Editing an antibody Fv against a bacterial BON domain-containing protein

The target, a BON domain-containing protein from bacteria: IRIGSNISMSTKTHYSWLTSKVKTQLLTTDNISSNNIKVITENGEVFLMGLVTDAEANTAVDVARNVSGVERVIKVFEYL

The starting Fv, with its heavy (H:) and light (L:) chains each numbered sequentially: VH: DVQLQESGPSLVKPSQTLSLTCSVTGDSVGSHQWSWIRKFPGNRLEYMGYVSARGSTTYNPSLKSRISITRDTSKNQYYLDLNSVTTEDTATYYCANVNLEYWGQGTLVTVSA VL: DIVLTQSPATLSVTPGNSVSLSCRASQSIRQTLHWYQQKSHESPRLLIKYANTLMSGIPSRFRGRGRGTRFRLSINSVETEDFGMYFCQQDDLELNTFGGGTKLEIK

This is the structural model for those sequences.
């Protein structure tokens, strides 16, 4: 447990859980290569990164946006 | 599966606050993001803003000084308050999910003296 | 700051003929443009998302295309139930905007 952090253990667990939920949904989604997409969450905001096509980005955003607990999705993609 | 229904007064006087309720079934208000949209006479649509799963809000900058979107997760409802209305706020008001796939039926609100 | 400009404002067509509606964005939105139909006294109905993906239950006579700043909605062999308003909308949670609409009416 970090002494200098005001972030609780439950907050960190929530970020890990949300990241895992989004990643799992992406893994089960057709027409995207989820290995090319990095998922980072902070305060319920989901950052999607990677080198993708427009179609892959669009699908990933739709999937992430519909995961329960997601506050919003922020696209940080590079496009092929 | 998801259904939304607007409710509230159909007539509001200038300078008052326009207050509407959206009742949601088939999904939890606390789990997703929810929007308000309005359609003016003349068929122009305006996105007004949304409330997030945790209750934070994002508003159209043109409305930011007058708009408030709130929610009550125990009632599975979210709300629109638009302050200091004028006749230019006369419109049909819709609630919708954030990706605008599921819409309420809309409610016409007339601002008139 | 993204402005969507739809043209024409009104399009008159005889049923059975085909039409094409235009939406132009003030800056590139790649493919994050969606098309809605709204008939009198109804709520908007999502027809096409991401420029070219037809929603379930929407007839195949509807087709979307475009990327960047130029987008079109085509309706092959217009049917009487197709008359109404058509809106384009760009999809950004903080920048959601609509085009001014195209009214599709019987000639």
């Amino acid at each position: 447990i970090r002494i200098g952090s005001n972030i609780s253990m439950s907050t960190k667990t929530h970020y890990s859980w949300l990241t895992s939920k989004v990643k799992t949904q992406l893994l089960t989604t057709d027409n995207i290569s989820s290995n090319n997409i990095k998922v980072i969450t902070e305060n319920g905001e989901v950052f999607l990164m990677g080198l993708v096509t427009d179609a892959e980005a669009n699908t990933a955003v739709d999937v992430a946006r519909n995961v329960s607990g997601v506050e919003r999705v922020i696209k940080v993609f590079e496009y092929l | 599966d998801v259904q939304l229904q607007e409710s509230g007064p159909s007539l509001v006087k200038p300078s008052q606050t326009l207050s509407l309720t959206c009742s949601v079934t088939g999904d939890s208000v606390g789990s997703h993001q929810w929007s308000w949209i309005r359609k003016f006479p003349g068929n122009r649509l305006e996105y007004m803003g949304y409330v997030s799963a945790r209750g934070s809000t994002t508003y159209n900058p043109s409305l930011k000084s007058r708009i408030s979107i709130t929610r009550d997760t125990s009632k599975n409802q979210y709300y629109l308050d638009l302050n200091s209305v004028t006749t230019e706020d006369t419109a049909t008001y819709y609630c919708a999910n954030v990706n605008l796939e599921y819409w309420g039926q809309g409610t016409l609100v007339t601002v008139s003296a | 700051d993204i402005v969507l400009t739809q043209s024409p404002a009104t399009l008159s067509v005889t049923p059975g003929n085909s039409v094409s509606l235009s939406c132009r964005a003030s800056q590139s939105i790649r493919q994050t443009l969606h098309w809605y139909q709204q008939k009198s006294h109804e709520s908007p109905r999502l027809l096409i998302k991401y420029a070219n993906t037809l929603m379930s239950g929407i007839p195949s006579r509807f087709r979307g295309r475009g990327r960047g700043t130029r987008f079109r909605l085509s309706i092959n062999s217009v049917e009487t139930e197709d008359f109404g308003m058509y809106f384009c909308q760009q999809d950004d949670l903080e920048l959601n905007t609509f085009g001014g609409g195209t009214k599709l009416e019987i000639k």

The structures and effects on binding described here come from a prediction model, so they are plausible estimates and not measurements.

1. H:Q33M ranks lower than the starting design, which serves as the reference. In CDR-H1, H:Gln33 hydrogen-bonds to the backbone of target Val70 and Glu71 and rests against Glu71. With methionine, the model cannot place the antibody confidently. The side chains are similar in length, so this spot probably prefers glutamine's polar amide tip.

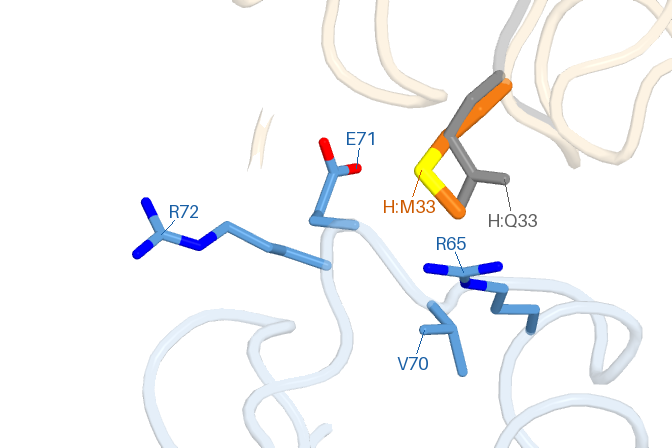
H:Q33M near target Arg65, Val70, Glu71 and Arg72, with the old side chain in gray, the new one in orange and target residues in blue. These views use one predicted model apiece and draw its polar contacts as dashes; the text counts only contacts that most of the models share.

2. L:K49Y is predicted to be very harmful. Although it is a framework residue, L:Lys49 forms a salt bridge with Asp62 on the target's helix. The tyrosine candidate has no reliable binding geometry, plausibly because a bulky, neutral ring cannot replace a positive charge beside an aspartate.

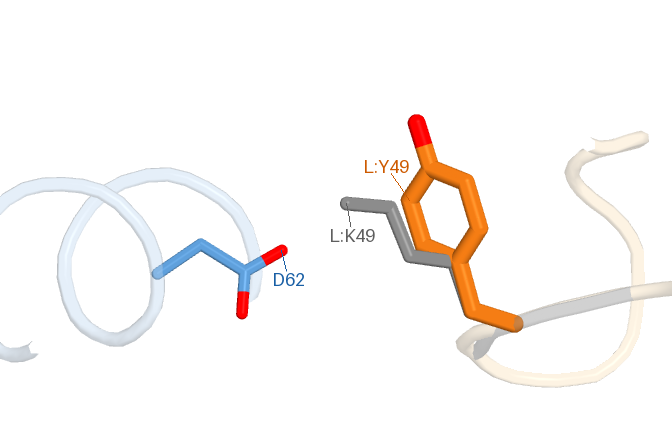
L:K49Y laid onto the reference pose, beside target Asp62.

3. L:L93M is predicted to be harmless, though no improvement, and is not kept. Neither leucine nor methionine makes a lasting target contact from this CDR-L3 position. Exchanging one sizeable hydrophobic residue for another apparently matters little here.

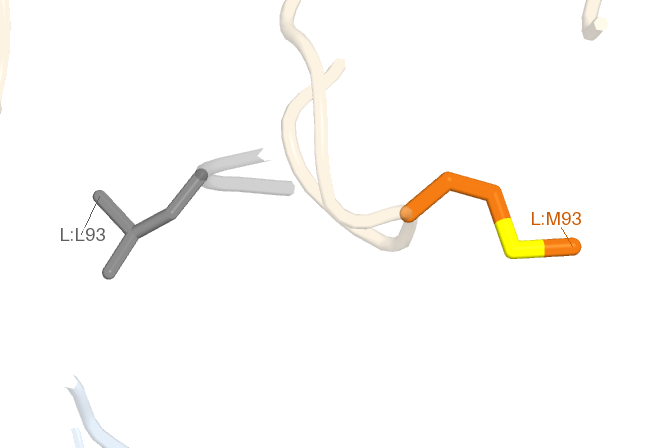
L:L93M, with the old binder laid onto the new pose and no target residue near enough to draw.

4. H:S52T comes out ahead in the prediction and becomes the reference. H:Ser52, in CDR-H2, hydrogen-bonds to target Glu71. Threonine keeps that bond and also packs against the glutamate, while the backbone of neighboring H:Ala53 gains a hydrogen bond to it. The added methyl group seems to improve the fit without sacrificing the hydroxyl.

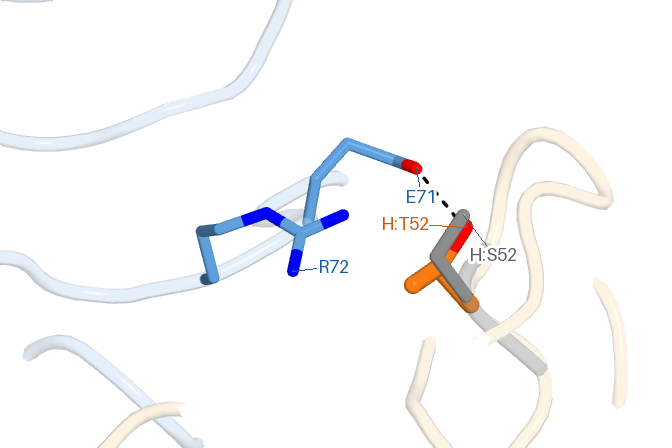
H:S52T beside target Glu71 and Arg72.

5. H:R54G ranks much lower than the new reference. H:Arg54, also in CDR-H2, lies against target Asn43 and Glu71. Its side chain hydrogen-bonds to the Asn43 backbone, and its own backbone bonds to Glu71. With glycine, the placement of the antibody is uncertain. Removing the side chain probably costs packing and loosens the loop around Glu71.

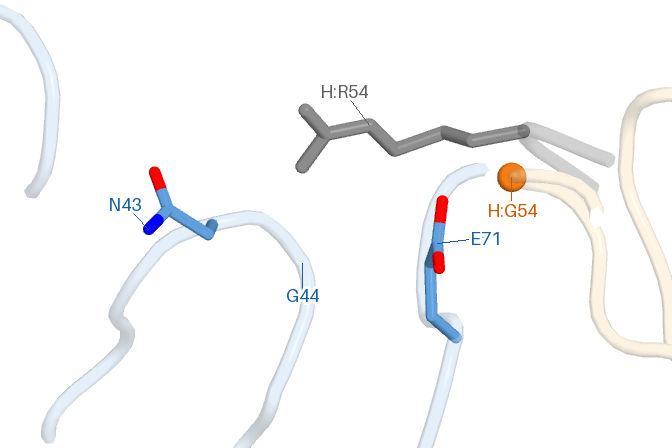
H:R54G near target Asn43, Gly44 and Glu71.

6. L:L93T is predicted to diminish binding sharply. In the current reference, L:Leu93 only grazes target Arg65 and Val73, yet threonine leaves the model without a dependable complex. The contacts do not explain this. Since methionine was tolerated, a longer hydrophobic side chain may help support CDR-L3 itself.

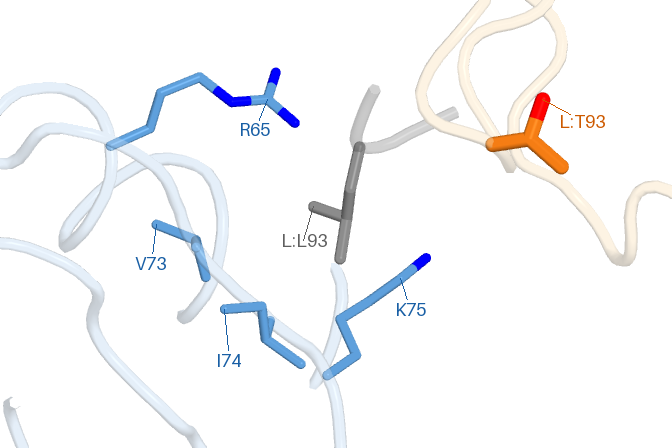
L:L93T laid onto the reference pose, near target Arg65, Val73, Ile74 and Lys75.

7. H:R54H falls far behind in the prediction. Arginine's contacts with target Asn43 and Glu71 give way to an unsettled pose, as they did with glycine. Having a side chain is evidently not enough, and histidine's stiff, flat ring may fit poorly where a flexible chain lay along Glu71.

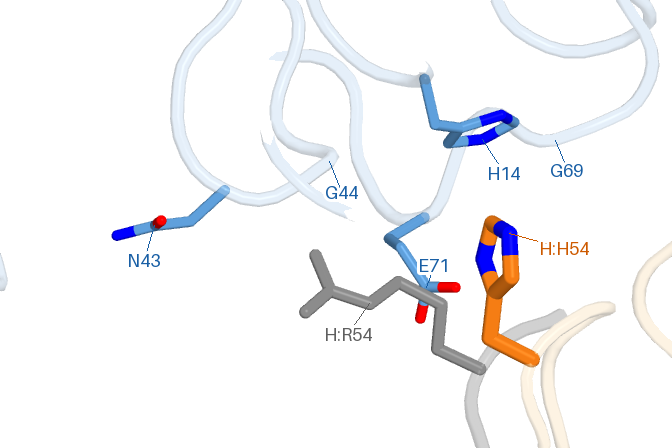
H:R54H among target His14, Asn43, Gly44, Gly69 and Glu71.

8. H:Y50W ranks lower. H:Tyr50, in CDR-H2, only brushes Arg72 on a target strand. Tryptophan packs against that arginine, and H:Arg54 gains a salt bridge with target Glu71. These gains do not account for the outcome, a reminder that extra contacts need not make a better design.

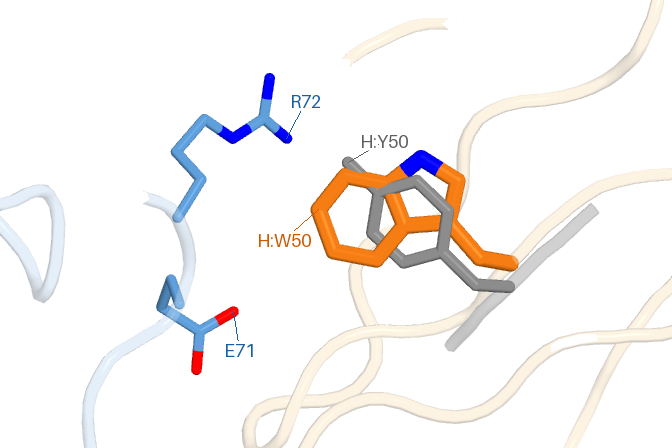
H:Y50W beside target Glu71 and Arg72.

9. L:Y50M is predicted to be strongly harmful. This tyrosine, in CDR-L2, lies against Asn58 and Asp62 on the target's helix and hydrogen-bonds to Asp62. The methionine candidate cannot be positioned with confidence. It has neither a broad ring nor a hydroxyl, and either could matter on this polar surface.

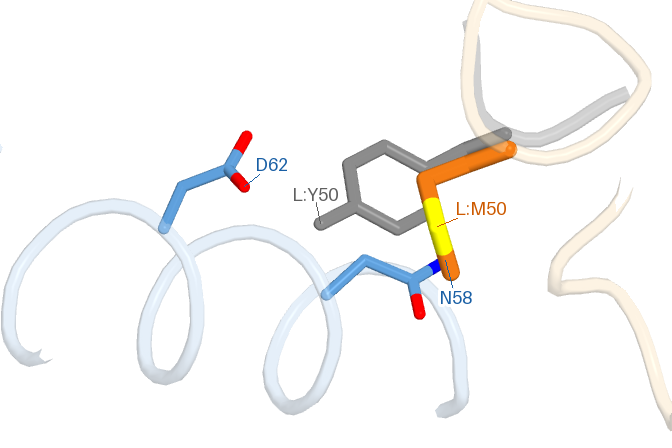
L:Y50M laid onto the reference pose, beside target Asn58 and Asp62.

10. H:T52N ranks far lower. H:Thr52 both hydrogen-bonds to target Glu71 and packs against it, whereas asparagine yields no trustworthy pose. Asparagine can also donate hydrogen bonds, so polarity alone seems insufficient. The short reach of a serine or threonine hydroxyl probably suits the spacing better.

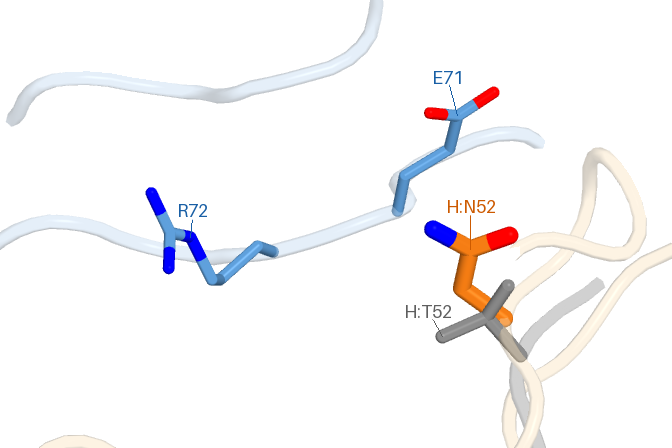
H:T52N beside target Glu71 and Arg72.

11. H:A53Q is predicted to diminish binding greatly. H:Ala53 engages target Glu71 through a backbone hydrogen bond. Glutamine could in principle make the same bond, but the model finds no convincing arrangement for it. Its long, polar side chain may be hard to accommodate so close to the target's loop.

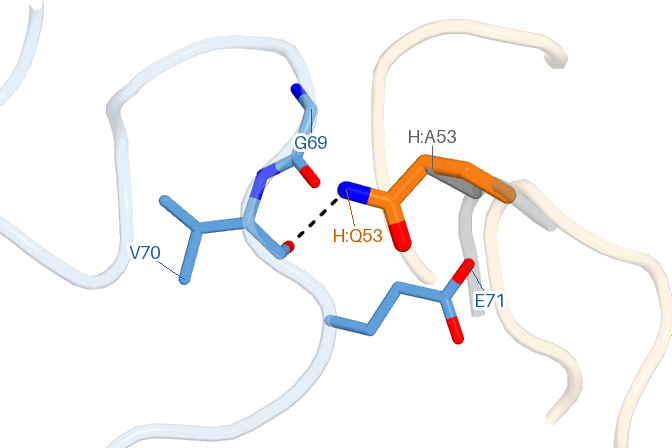
H:A53Q near target Gly69, Val70 and Glu71.

12. H:A53P is predicted to boost binding substantially, and it joins H:S52T in the reference. Proline has no backbone NH, so alanine's hydrogen bond to target Glu71 disappears, and the ring instead nestles against Gly69, Val70 and Glu71. H:Gln33 now bonds to the Glu71 backbone, giving up its bond to Val70 and its packing on Glu71. A compact ring probably matches this loop well and may also stiffen CDR-H2.

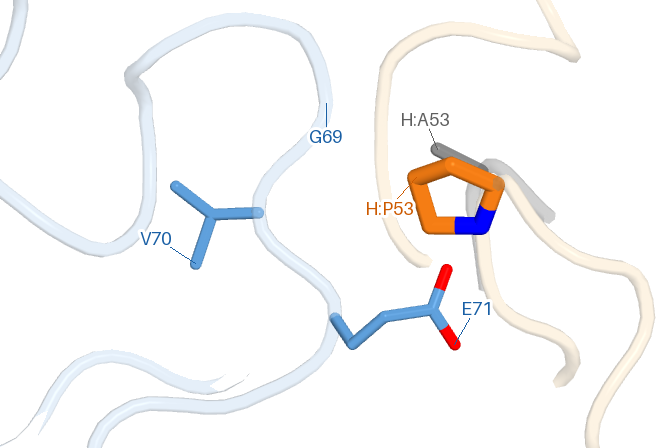
H:A53P against target Gly69, Val70 and Glu71.

13. H:R54L ranks about level with the updated reference, so arginine stays. Here H:Arg54 packs against target Tyr15, Asn43 and Glu71 and hydrogen-bonds to Tyr15 and the Asn43 backbone. Leucine retains only the packing on Glu71 and the bond from its own backbone to that residue. H:Asn99 also loses a hydrogen bond to target Arg65. With H:Pro53 present, at least, aliphatic contact with Glu71 appears to matter more than positive charge.

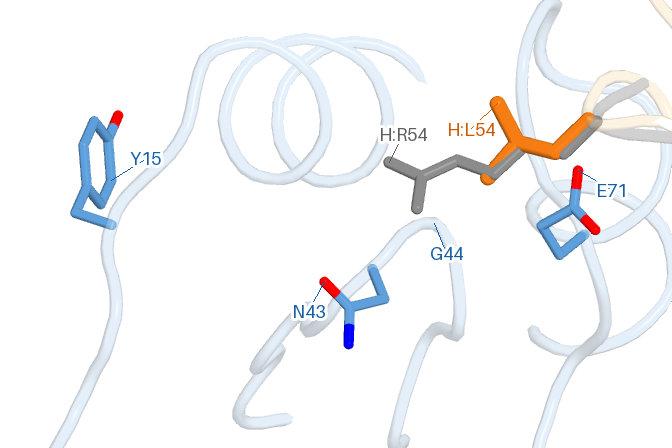
H:R54L near target Tyr15, Asn43, Gly44 and Glu71.

14. H:Q33H comes out far behind in the prediction. Histidine preserves glutamine's hydrogen bond to the target Glu71 backbone and adds packing against that residue. In CDR-H3, however, H:Val98 and H:Asn99 both lose contact with target Arg65. The ring may satisfy its local partner while shifting the antibody away from the helix.

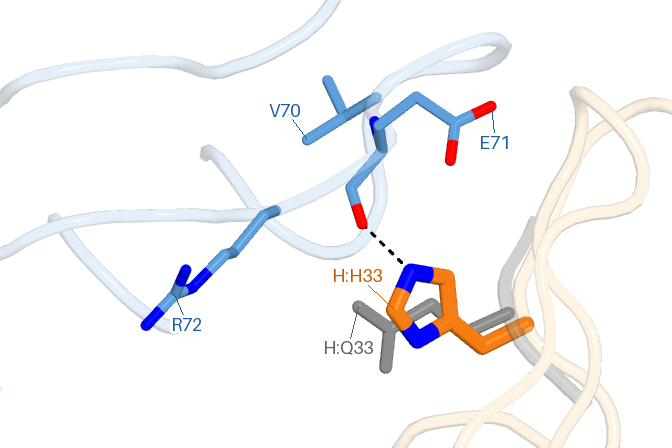
H:Q33H near target Val70, Glu71 and Arg72.

15. L:Y50L ranks much lower. In this reference, L:Tyr50 packs against target Asn58 and Asp62 without the earlier hydrogen bond. Leucine, like methionine, leaves the complex poorly defined. Together these candidates suggest that tyrosine's flat ring matters, and that hydrophobic bulk alone cannot stand in for it.

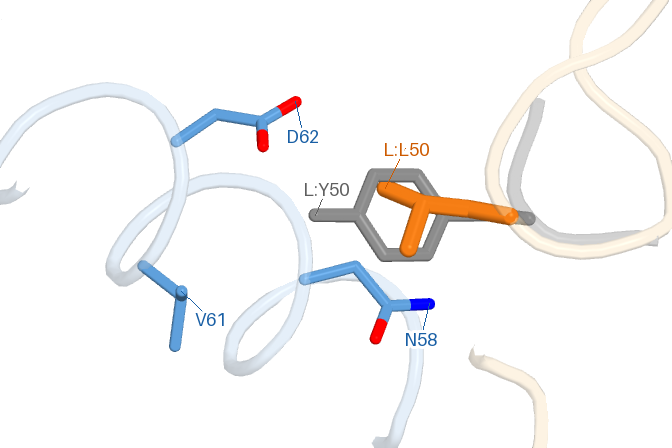
L:Y50L laid onto the reference pose, near target Asn58, Val61 and Asp62.

16. H:V98W is predicted to be helpful and is kept. From CDR-H3, H:Val98 touches only target Arg65. Tryptophan spreads across Asp62, Arg65 and Asn66, hydrogen-bonding to Asn66 and, through its backbone, to Arg65. H:Asn99 loses its bond to Arg65, but the broader coverage of the helix probably outweighs that loss.

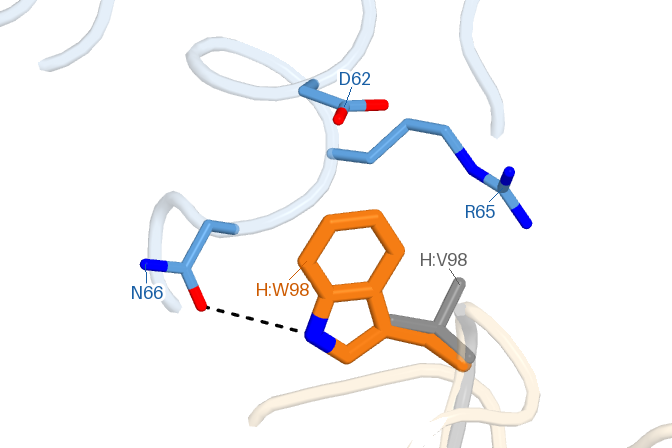
H:V98W against target Asp62, Arg65 and Asn66.

The best design carries H:S52T/A53P/V98W, ranks far higher than the start and has a confidently predicted interface: VH: DVQLQESGPSLVKPSQTLSLTCSVTGDSVGSHQWSWIRKFPGNRLEYMGYVTPRGSTTYNPSLKSRISITRDTSKNQYYLDLNSVTTEDTATYYCANWNLEYWGQGTLVTVSA VL: DIVLTQSPATLSVTPGNSVSLSCRASQSIRQTLHWYQQKSHESPRLLIKYANTLMSGIPSRFRGRGRGTRFRLSINSVETEDFGMYFCQQDDLELNTFGGGTKLEIK

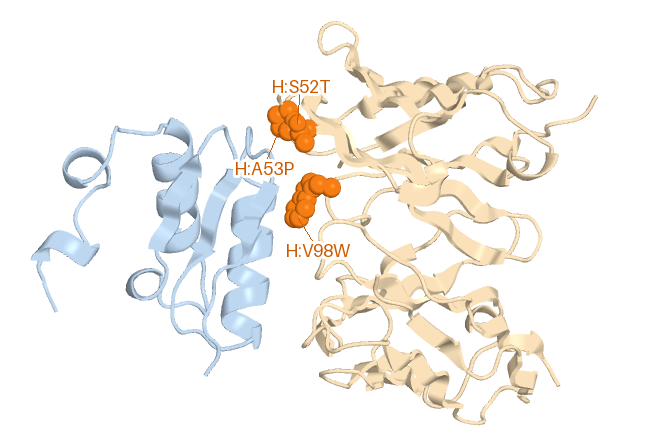
The final complex, with the target in pale blue, the binder in pale orange and the side chains changed from the start as orange spheres.

The predictions favor a binder that grips both the target's helix, from Asp54 to Asn66, and the stretch from Ser68 to Arg72. Around target Glu71, they prefer a slim amide at H:33, threonine's hydroxyl and methyl at H:52, and proline at H:53. H:54 accepts arginine or, with that proline present, leucine. On the helix, they favor large aromatics, H:Trp98 and L:Tyr50, along with the positive charge of L:Lys49 beside target Asp62.

Other modelled contacts were never tested by an edit. L:Arg30 and L:Arg67 pair with target Asp54, L:Asp91 pairs with Arg65, and L:Gln31 bonds to Asn58. H:Ser31 meets target Ser68 and Gly69, H:His32 meets Asn66, and H:Ser56 and H:Thr58 bond to Arg72.

The predictions argue against methionine or histidine at H:33, tryptophan at H:50, longer amide side chains at H:52 or H:53, and glycine or histidine at H:54. In the light chain, they disfavor tyrosine at L:49, aliphatic replacements for L:Tyr50, and threonine at L:93, even though that position has little contact with the target.